# Fitting a nanobody to the helical face of an ATP-cone protein

The nanobody covered a mostly helical surface of an ATP-cone domain-containing protein from Methanobacterium, where hydrophobic side chains lay among charged and polar ones.

Target sequence: MTDVIKRNGKKEPFSEQKVKNSVESAVKDAGYRTHAKKRLIDKTLKDLNQAVQGKEEISSAKIRNIVINELEQEWDGDQVPVARAWLNYELKHGIIYQE

Starting binder: QVQLVESGGALVQPGGSLRLSCAASGFTVSNYVMRWYRQAPGKEREWVAAIIGKAAIITYEDSVKGRFTISRDDARNTVYLQMNSLKPEDTAVYYCAAAGLQYLGSFHDQDDVQHWGQGTQVTVSS

Modelled complex:
Amino acid sequence: MTDVIKRNGKKEPFSEQKVKNSVESAVKDAGYRTHAKKRLIDKTLKDLNQAVQGKEEISSAKIRNIVINELEQEWDGDQVPVARAWLNYELKHGIIYQE
Amino acid sequence: QVQLVESGGALVQPGGSLRLSCAASGFTVSNYVMRWYRQAPGKEREWVAAIIGKAAIITYEDSVKGRFTISRDDARNTVYLQMNSLKPEDTAVYYCAAAGLQYLGSFHDQDDVQHWGQGTQVTVSS
């Protein structure tokens, strides 16, 4: 089981569902149905699962980097509104990890 | 070679306006969290504003909201800080800084900054 190491040094268990929920919320806030961005969501989670595989710990910063890198691409149509929604919410609330 | 060069600092009267520029080379500003900091004499360096990633998400420290505007010209690889309604309390050396996108939301932690400019002096005085 992989633990997430937050900026303050505190730990919590890694949850793929927590990341999925944050990205789906950003997709909805951007005005898309989640099915319209399913490929983007699936690719983001695939990258994340690959990064955590076999690790005891992963930083919250690394998880944010993985998510941001995918959302700021342009291969699944217009991703900018999704990236904007996700970043704005993360800045205000830290929806994946409170830091 | 990475470089950040600030310019535009000057002496201005209270209520005046000033535009700072931060020209970047060696990296692309839209791939980073670009930040402005300032340091008044005898005080700690403090975060002022940030413009984040290709989505250009913008956030400000509370004391400058409504008076300062950060912007970015990606074609010139340059970040700007438009400062309006300047007060004596805004007197400081202003620094441009770059941090990786993973350091979103930790602007007060200057250790995350990967590149610093040299600073430009802003003085607001009667």
């Amino acid at each position: 089981m992989t633990d997430v190491i937050k900026r303050n040094g505190k730990k919590e268990p890694f949850s793929e569902q927590k990341v999925k929920n944050s990205v789906e919320s950003a997709v909805k806030d951007a005005g898309y149905r989640t099915h319209a961005k399913k490929r983007l969501i699936d690719k983001t989670l695939k990258d994340l699962n690959q990064a955590v595989q076999g690790k005891e710990e992963i930083s919250s910063a690394k998880i944010r980097n993985i998510v941001i890198n995918e959302l700021e691409q342009e291969w699944d149509g217009d991703q900018v509104p999704v990236a904007r929604a996700w970043l704005n919410y993360e800045l205000k609330h830290g929806i994946i990890y409170q830091e | 070679q990475v470089q950040l060069v600030e310019s535009g600092g000057a002496l201005v009267q209270p209520g005046g306006s000033l535009r700072l520029s931060c020209a970047a080379s060696g990296f692309t500003v839209s791939n980073y969290v670009m930040r402005w900091y300032r340091q008044a004499p005898g005080k700690e360096r403090e975060w002022v504003a940030a413009i984040i990633g290709k989505a250009a998400i913008i956030t400000y420290e509370d004391s400058v909201k409504g008076r300062f505007t950060i912007s970015r010209d990606d074609a010139r690889n340059t970040v700007y800080l438009q400062m309006n309604s300047l007060k004596p309390e805004d007197t400081a050396v202003y620094y441009c800084a770059a941090a990786g996108l993973q350091y979103l939301g930790s602007f007060h932690d200057q250790d995350d900054v990967q590149h610093w400019g040299q600073g430009t002096q802003v003085t607001v005085s009667s």

The binder's CDR2 lay against target residues E72, R84, L87, N88 and L91, while CDR3 reached from A61, R64, N65 and I68 across to L87, E90 and L91. All structures and outcomes here were computed, and none was measured in a lab. Each trial modified the incumbent, the best design so far, and substitutions were kept only if they improved on it.

## The CDR2 turn and CDR3 position 104

Trial 1 was K54T/L104D. Binder K54 had rested against target E72 and hydrogen-bonded to it through the backbone, while L104 had touched target L87, E90 and L91. The variant gave a predicted loss of affinity. It could not be placed reliably on the target. Putting a carboxylate beside two leucines may have been costly, but either substitution could have been responsible.

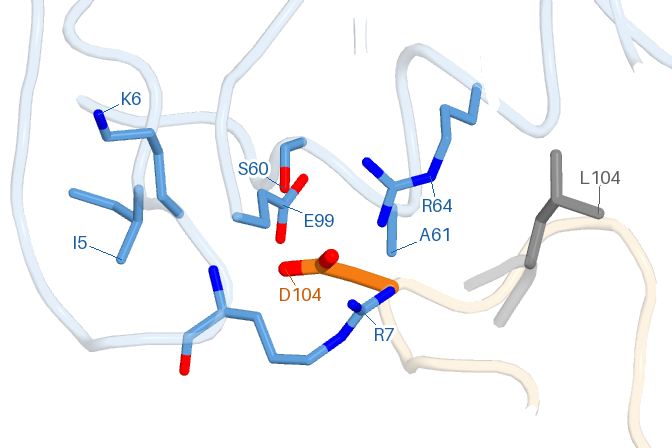
L104D laid onto the earlier pose near target R7, A61 and R64, with the old side chain gray, the new one orange and target residues blue. In every panel, a dashed line is a polar contact in that particular model; the description keeps to bonds found in a majority of the models.

Trial 2, A55Y, replaced an alanine that leaned on target R84 and made a backbone hydrogen bond to E72. In the prediction, this variant seemed to bind less strongly than the incumbent. Its position was uncertain, though a plausible reading is that the ring was too large for a site occupied by a methyl group.

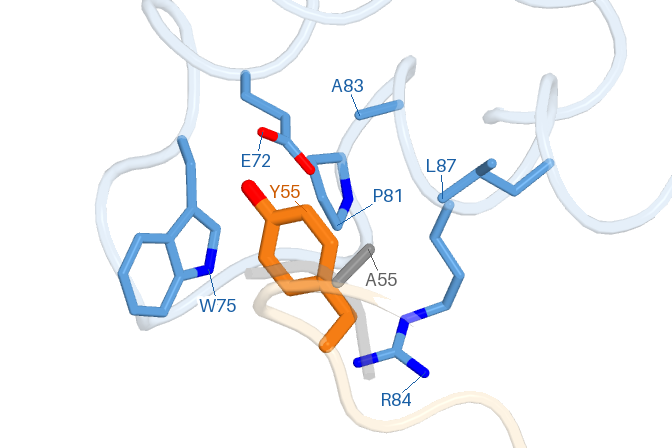
A55Y with target E72, W75, A83 and R84.

Trial 3, G53H, added a side chain where glycine had only grazed target E72. The computed result was a regression from the incumbent. No dependable contacts emerged. Glycine can adopt backbone angles that strain other residues, and this turn may have needed that freedom.

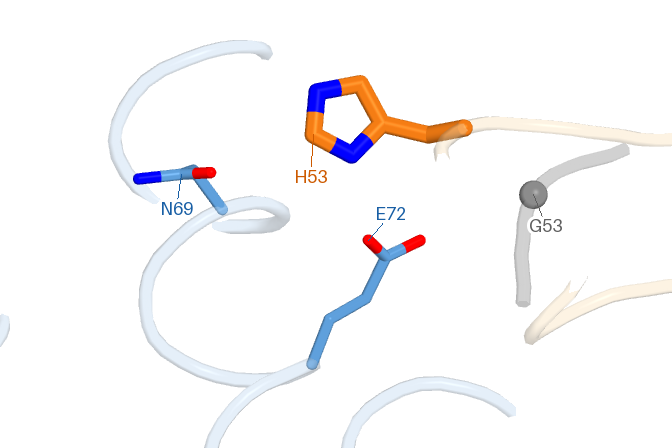
G53H beside target N69 and E72.

Trial 4, L104Y, changed the leucine lying against target L87, E90 and L91. The predicted outcome was a loss of affinity. The binding geometry was unresolved, but a long, rigid ring with a polar tip may have fitted this patch less well than an aliphatic chain.

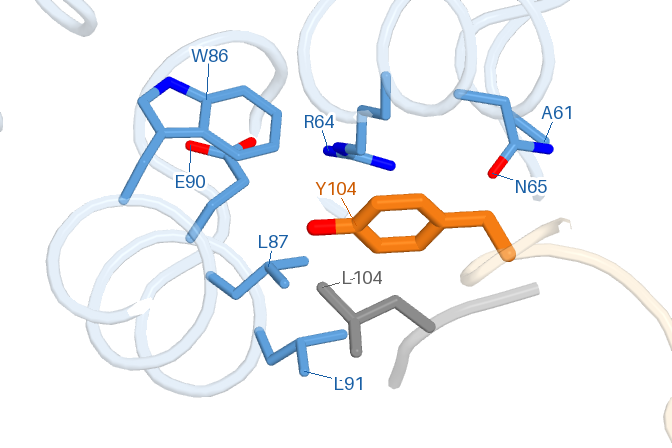
L104Y among target R64, W86, L87, E90 and L91.

## Beside target N88 and R7

Trial 5, I57V, trimmed one carbon from a side chain contacting target R84, L87 and N88. Against the incumbent, it likely won on predicted binding, and it was carried forward. Valine kept the same partners, so the contacts did not explain the gain. Perhaps the smaller branched residue sat more comfortably against the helix.

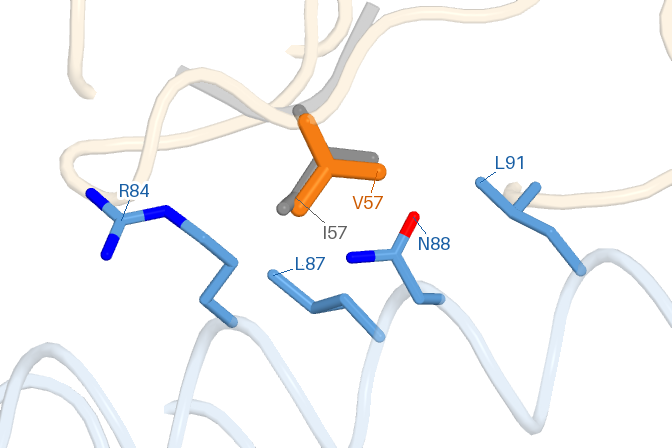
I57V against target R84, L87, N88 and L91.

Trial 6, S106D, replaced a serine resting on target R7. Compared with the incumbent, the modelled outcome was a wash, so serine stayed. The aspartate only brushed R7. Opposite charges need suitable geometry to repay the cost of shedding water, and this pair apparently offered no net benefit.

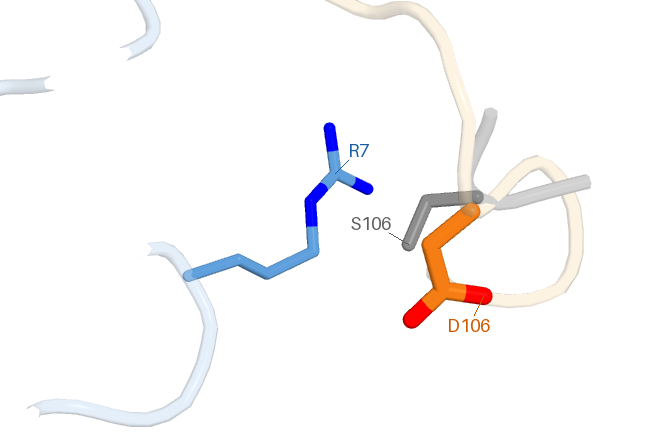
S106D beside target R7.

## Around target E72 and L87

Trial 7 was A55V/Q102D. Binder A55 had touched target R84 and bonded to E72, while Q102 had contacted A61 and N65, with a backbone hydrogen bond to R64. Predicted affinity fell. V55 kept the E72 bond, added a backbone bond to R84 and touched V80, A83 and R84, but D102 retained only A61. Binder L104 also traded target L87 for L91. The losses at 102 may have outweighed the additions at 55, although neither substitution was tested alone.

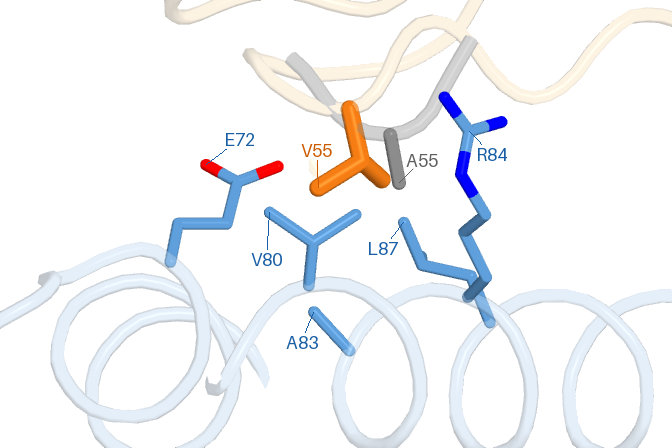
A55V with target E72, V80, A83 and R84.

Trial 8, K54E, reversed the charge of the lysine that lay against target E72 and bonded to it through the backbone. This variant appeared to bind far less strongly than the incumbent in the model. No trustworthy pose resulted. Repulsion was the likely cause, since the new carboxylate would have sat near target E72 and E74.

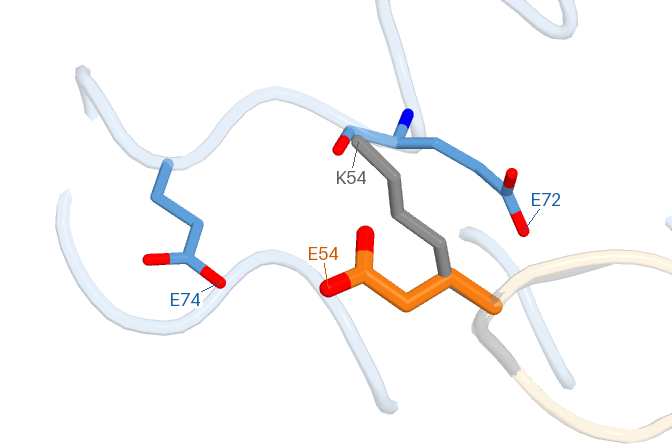
K54E laid onto the earlier pose beside target E72 and E74.

Trial 9, L104I, moved the branch point of a side chain that, in the I57V incumbent, rested on target L87. It was a predicted improvement, making I57V/L104I the incumbent. Isoleucine kept L87 and also reached target W86 and I95. With size and hydrophobicity nearly unchanged, shape probably made the difference.

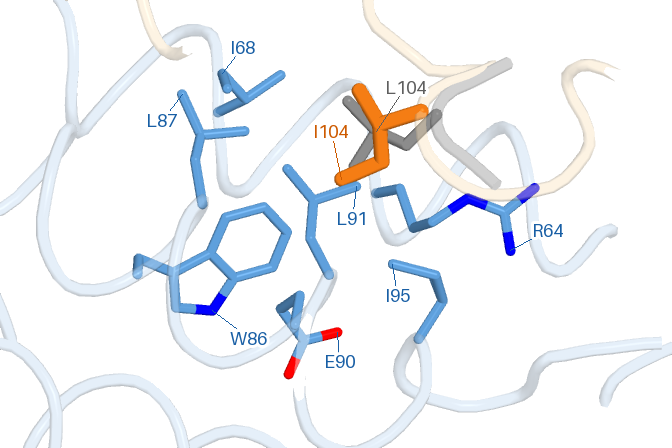
L104I among target W86, L87, L91 and I95.

Trial 10, G53N, replaced the glycine that skimmed target E72. The prediction was a large loss of affinity. Asparagine made only glancing contact with I68 and E72. Elsewhere, binder I104 exchanged target I95 for L91, and binder D112 lost its salt bridge to target R7. This suggested that disturbing the turn could affect CDR3 as well. Bulk alone seemed an incomplete explanation, since the larger histidine had cost less, albeit in an earlier incumbent.

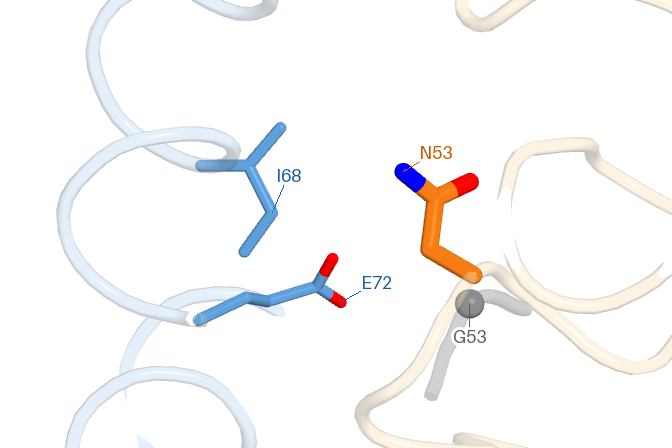
G53N near target I68 and E72.

Trial 11 was A55P/G105P. Binder A55 had contacted target A83 and R84 and made its backbone bond to E72, while G105 had lightly touched I95 and Q98. Against the incumbent, the pair was expected to lose heavily on binding. The complex could not be modelled with confidence. Proline lacks a backbone NH and restricts loop shape, so it may have broken the E72 bond, distorted CDR3, or both.

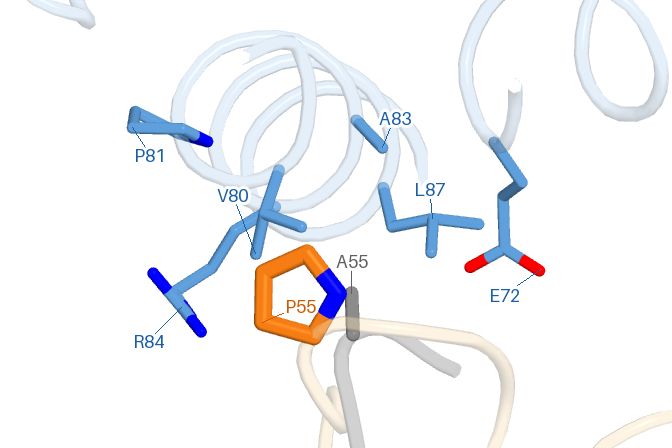
A55P laid onto the earlier pose near target E72, A83 and R84.

Trial 12, K54D/A55E, changed both residues whose backbones bonded to target E72, with A55 also resting on A83 and R84. Relative to the incumbent, the computed outcome was a large loss. There was no reliable placement to inspect. Two acids near E72 would fit the repulsion inferred for K54E, though their shares could not be separated.

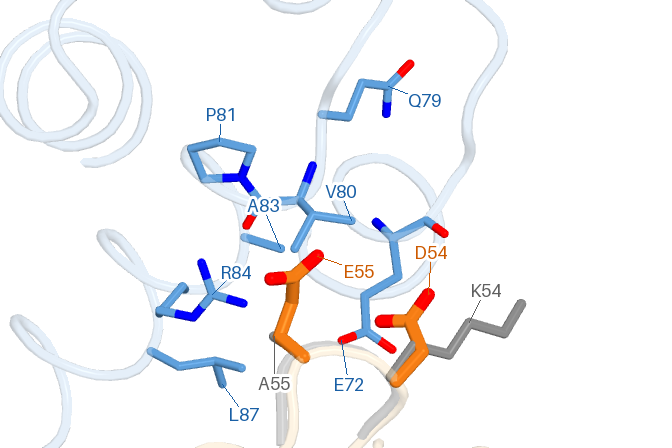
K54D/A55E laid onto the earlier pose near target E72, V80, A83 and R84.

## CDR3 and the two helical stretches

Trial 13 was I104M/G105L. Binder I104 had nestled against target W86, L87 and I95, while G105 had scarcely met I95 and Q98. The variant gave a predicted gain in affinity and became the incumbent, retaining I57V.

The binder shifted on the target. M104 now made a backbone hydrogen bond to target N65, and L105 made one to R64. Binder Q102 gave up A61 and moved its backbone bond from R64 to N65. Binder L101 reached target E72, K54 gained a hydrogen bond to the E72 backbone, and the salt bridge from binder D112 to target R7 disappeared. Although both new side chains were hydrophobic, the benefit seemed to come from reseating the loop's backbone. Neither substitution could be credited alone.

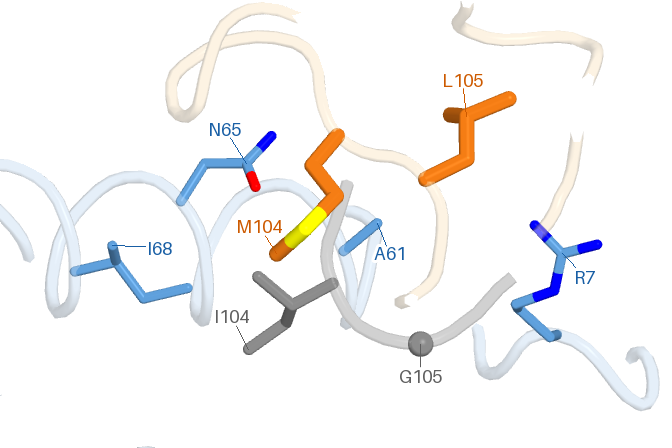
I104M/G105L near target R7, A61, N65 and I68, with the old binder laid onto the new pose.

Trial 14 was V57D/F107Y. Binder V57 had lain against target R84, L87 and N88, and F107 against L87, E90 and L91. The modelled variant seemed to bind far more weakly than the incumbent. Its contacts could not be established. Both substitutions brought polar groups toward L87, and partly burying them may have cost more than any attraction between aspartate and R84 could repay.

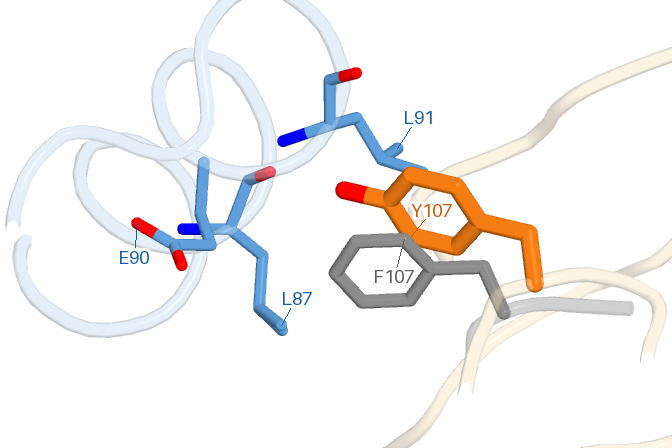
F107Y laid onto the earlier pose against target L87, E90 and L91.

Trial 15, M104T, replaced the methionine whose backbone bonded to target N65. It was a predicted step back from the incumbent. Threonine made no consistent contact with the target. A side chain can influence where its backbone sits, and a short, polar, beta-branched one may have suited the shifted loop poorly, even though branched isoleucine had helped in the earlier pose.

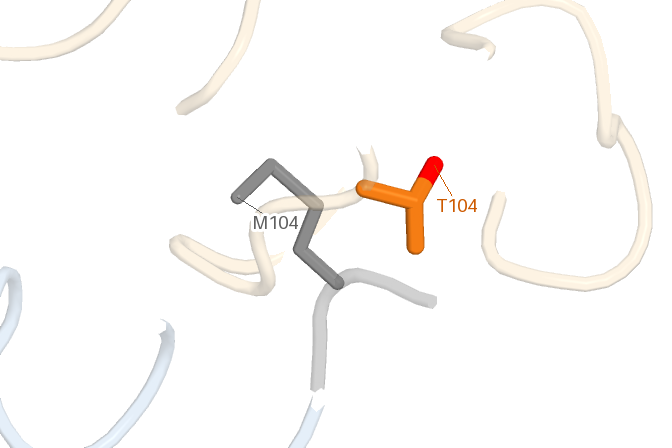
M104T with the old binder laid onto the new pose and no target residue close enough to draw.

## The CDR2 turn beside target E72 and E74

Trial 16 was G53K/K54Y. Binder G53 had just brushed target E72, while K54 had bonded to it both through its own backbone and to the backbone of E72. With the incumbent as the comparison, the predicted outcome was a large loss. No convincing pose emerged. The pair kept a positive charge in the turn, so the charge's exact position, the glycine's flexibility, or both probably mattered.

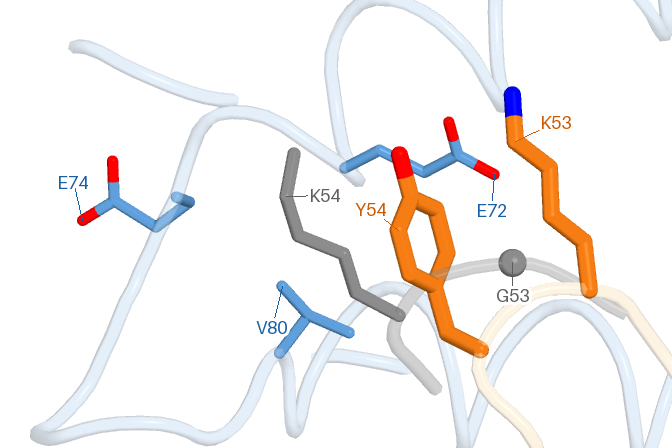
G53K/K54Y near target E72, E74 and V80.

## The whole interface

The best design came from trial 13 and carried I57V/L104M/G105L relative to the start. It was predicted to bind far better than the starting binder, with moderate confidence in the modelled interface.

Final binder: QVQLVESGGALVQPGGSLRLSCAASGFTVSNYVMRWYRQAPGKEREWVAAIIGKAAVITYEDSVKGRFTISRDDARNTVYLQMNSLKPEDTAVYYCAAAGLQYMLSFHDQDDVQHWGQGTQVTVSS

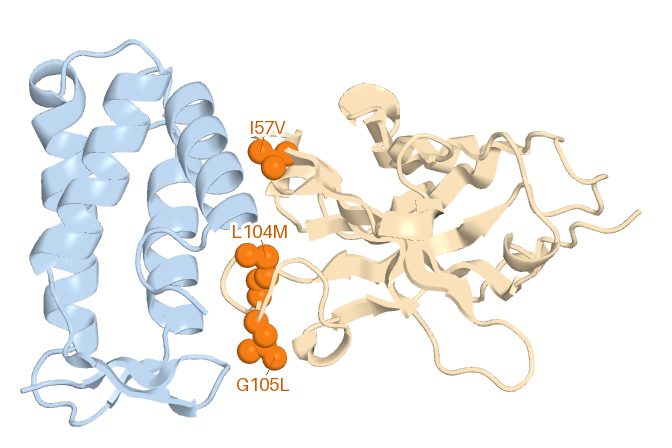
The final complex, with the target pale blue, the binder pale orange and the side chains of I57V/L104M/G105L as orange spheres.

Around target E72, the predictions favored a compact CDR2 turn, with glycine at binder position 53, lysine at 54 and a small alanine at 55, the last two supplying backbone hydrogen bonds. Along target R84 to L91, they favored largely nonpolar cover from binder I52, V57 and F107, with valine preferred over isoleucine at 57.

In CDR3, the preferred arrangement paired M104 with L105, so that the backbone at 102, 104 and 105 bonded to target R64 and N65. Binder L101 covered target I68 and E72, T59 touched L91, and D109 formed a salt bridge with R7, though these three, like I52, were never varied.

The predictions argued against replacing G53, putting an acid at 54, tyrosine at 55 or 104, or threonine at 104. Prolines at 55 and 105, and added polarity at 57 and 107, also fared badly, but were tested only in pairs.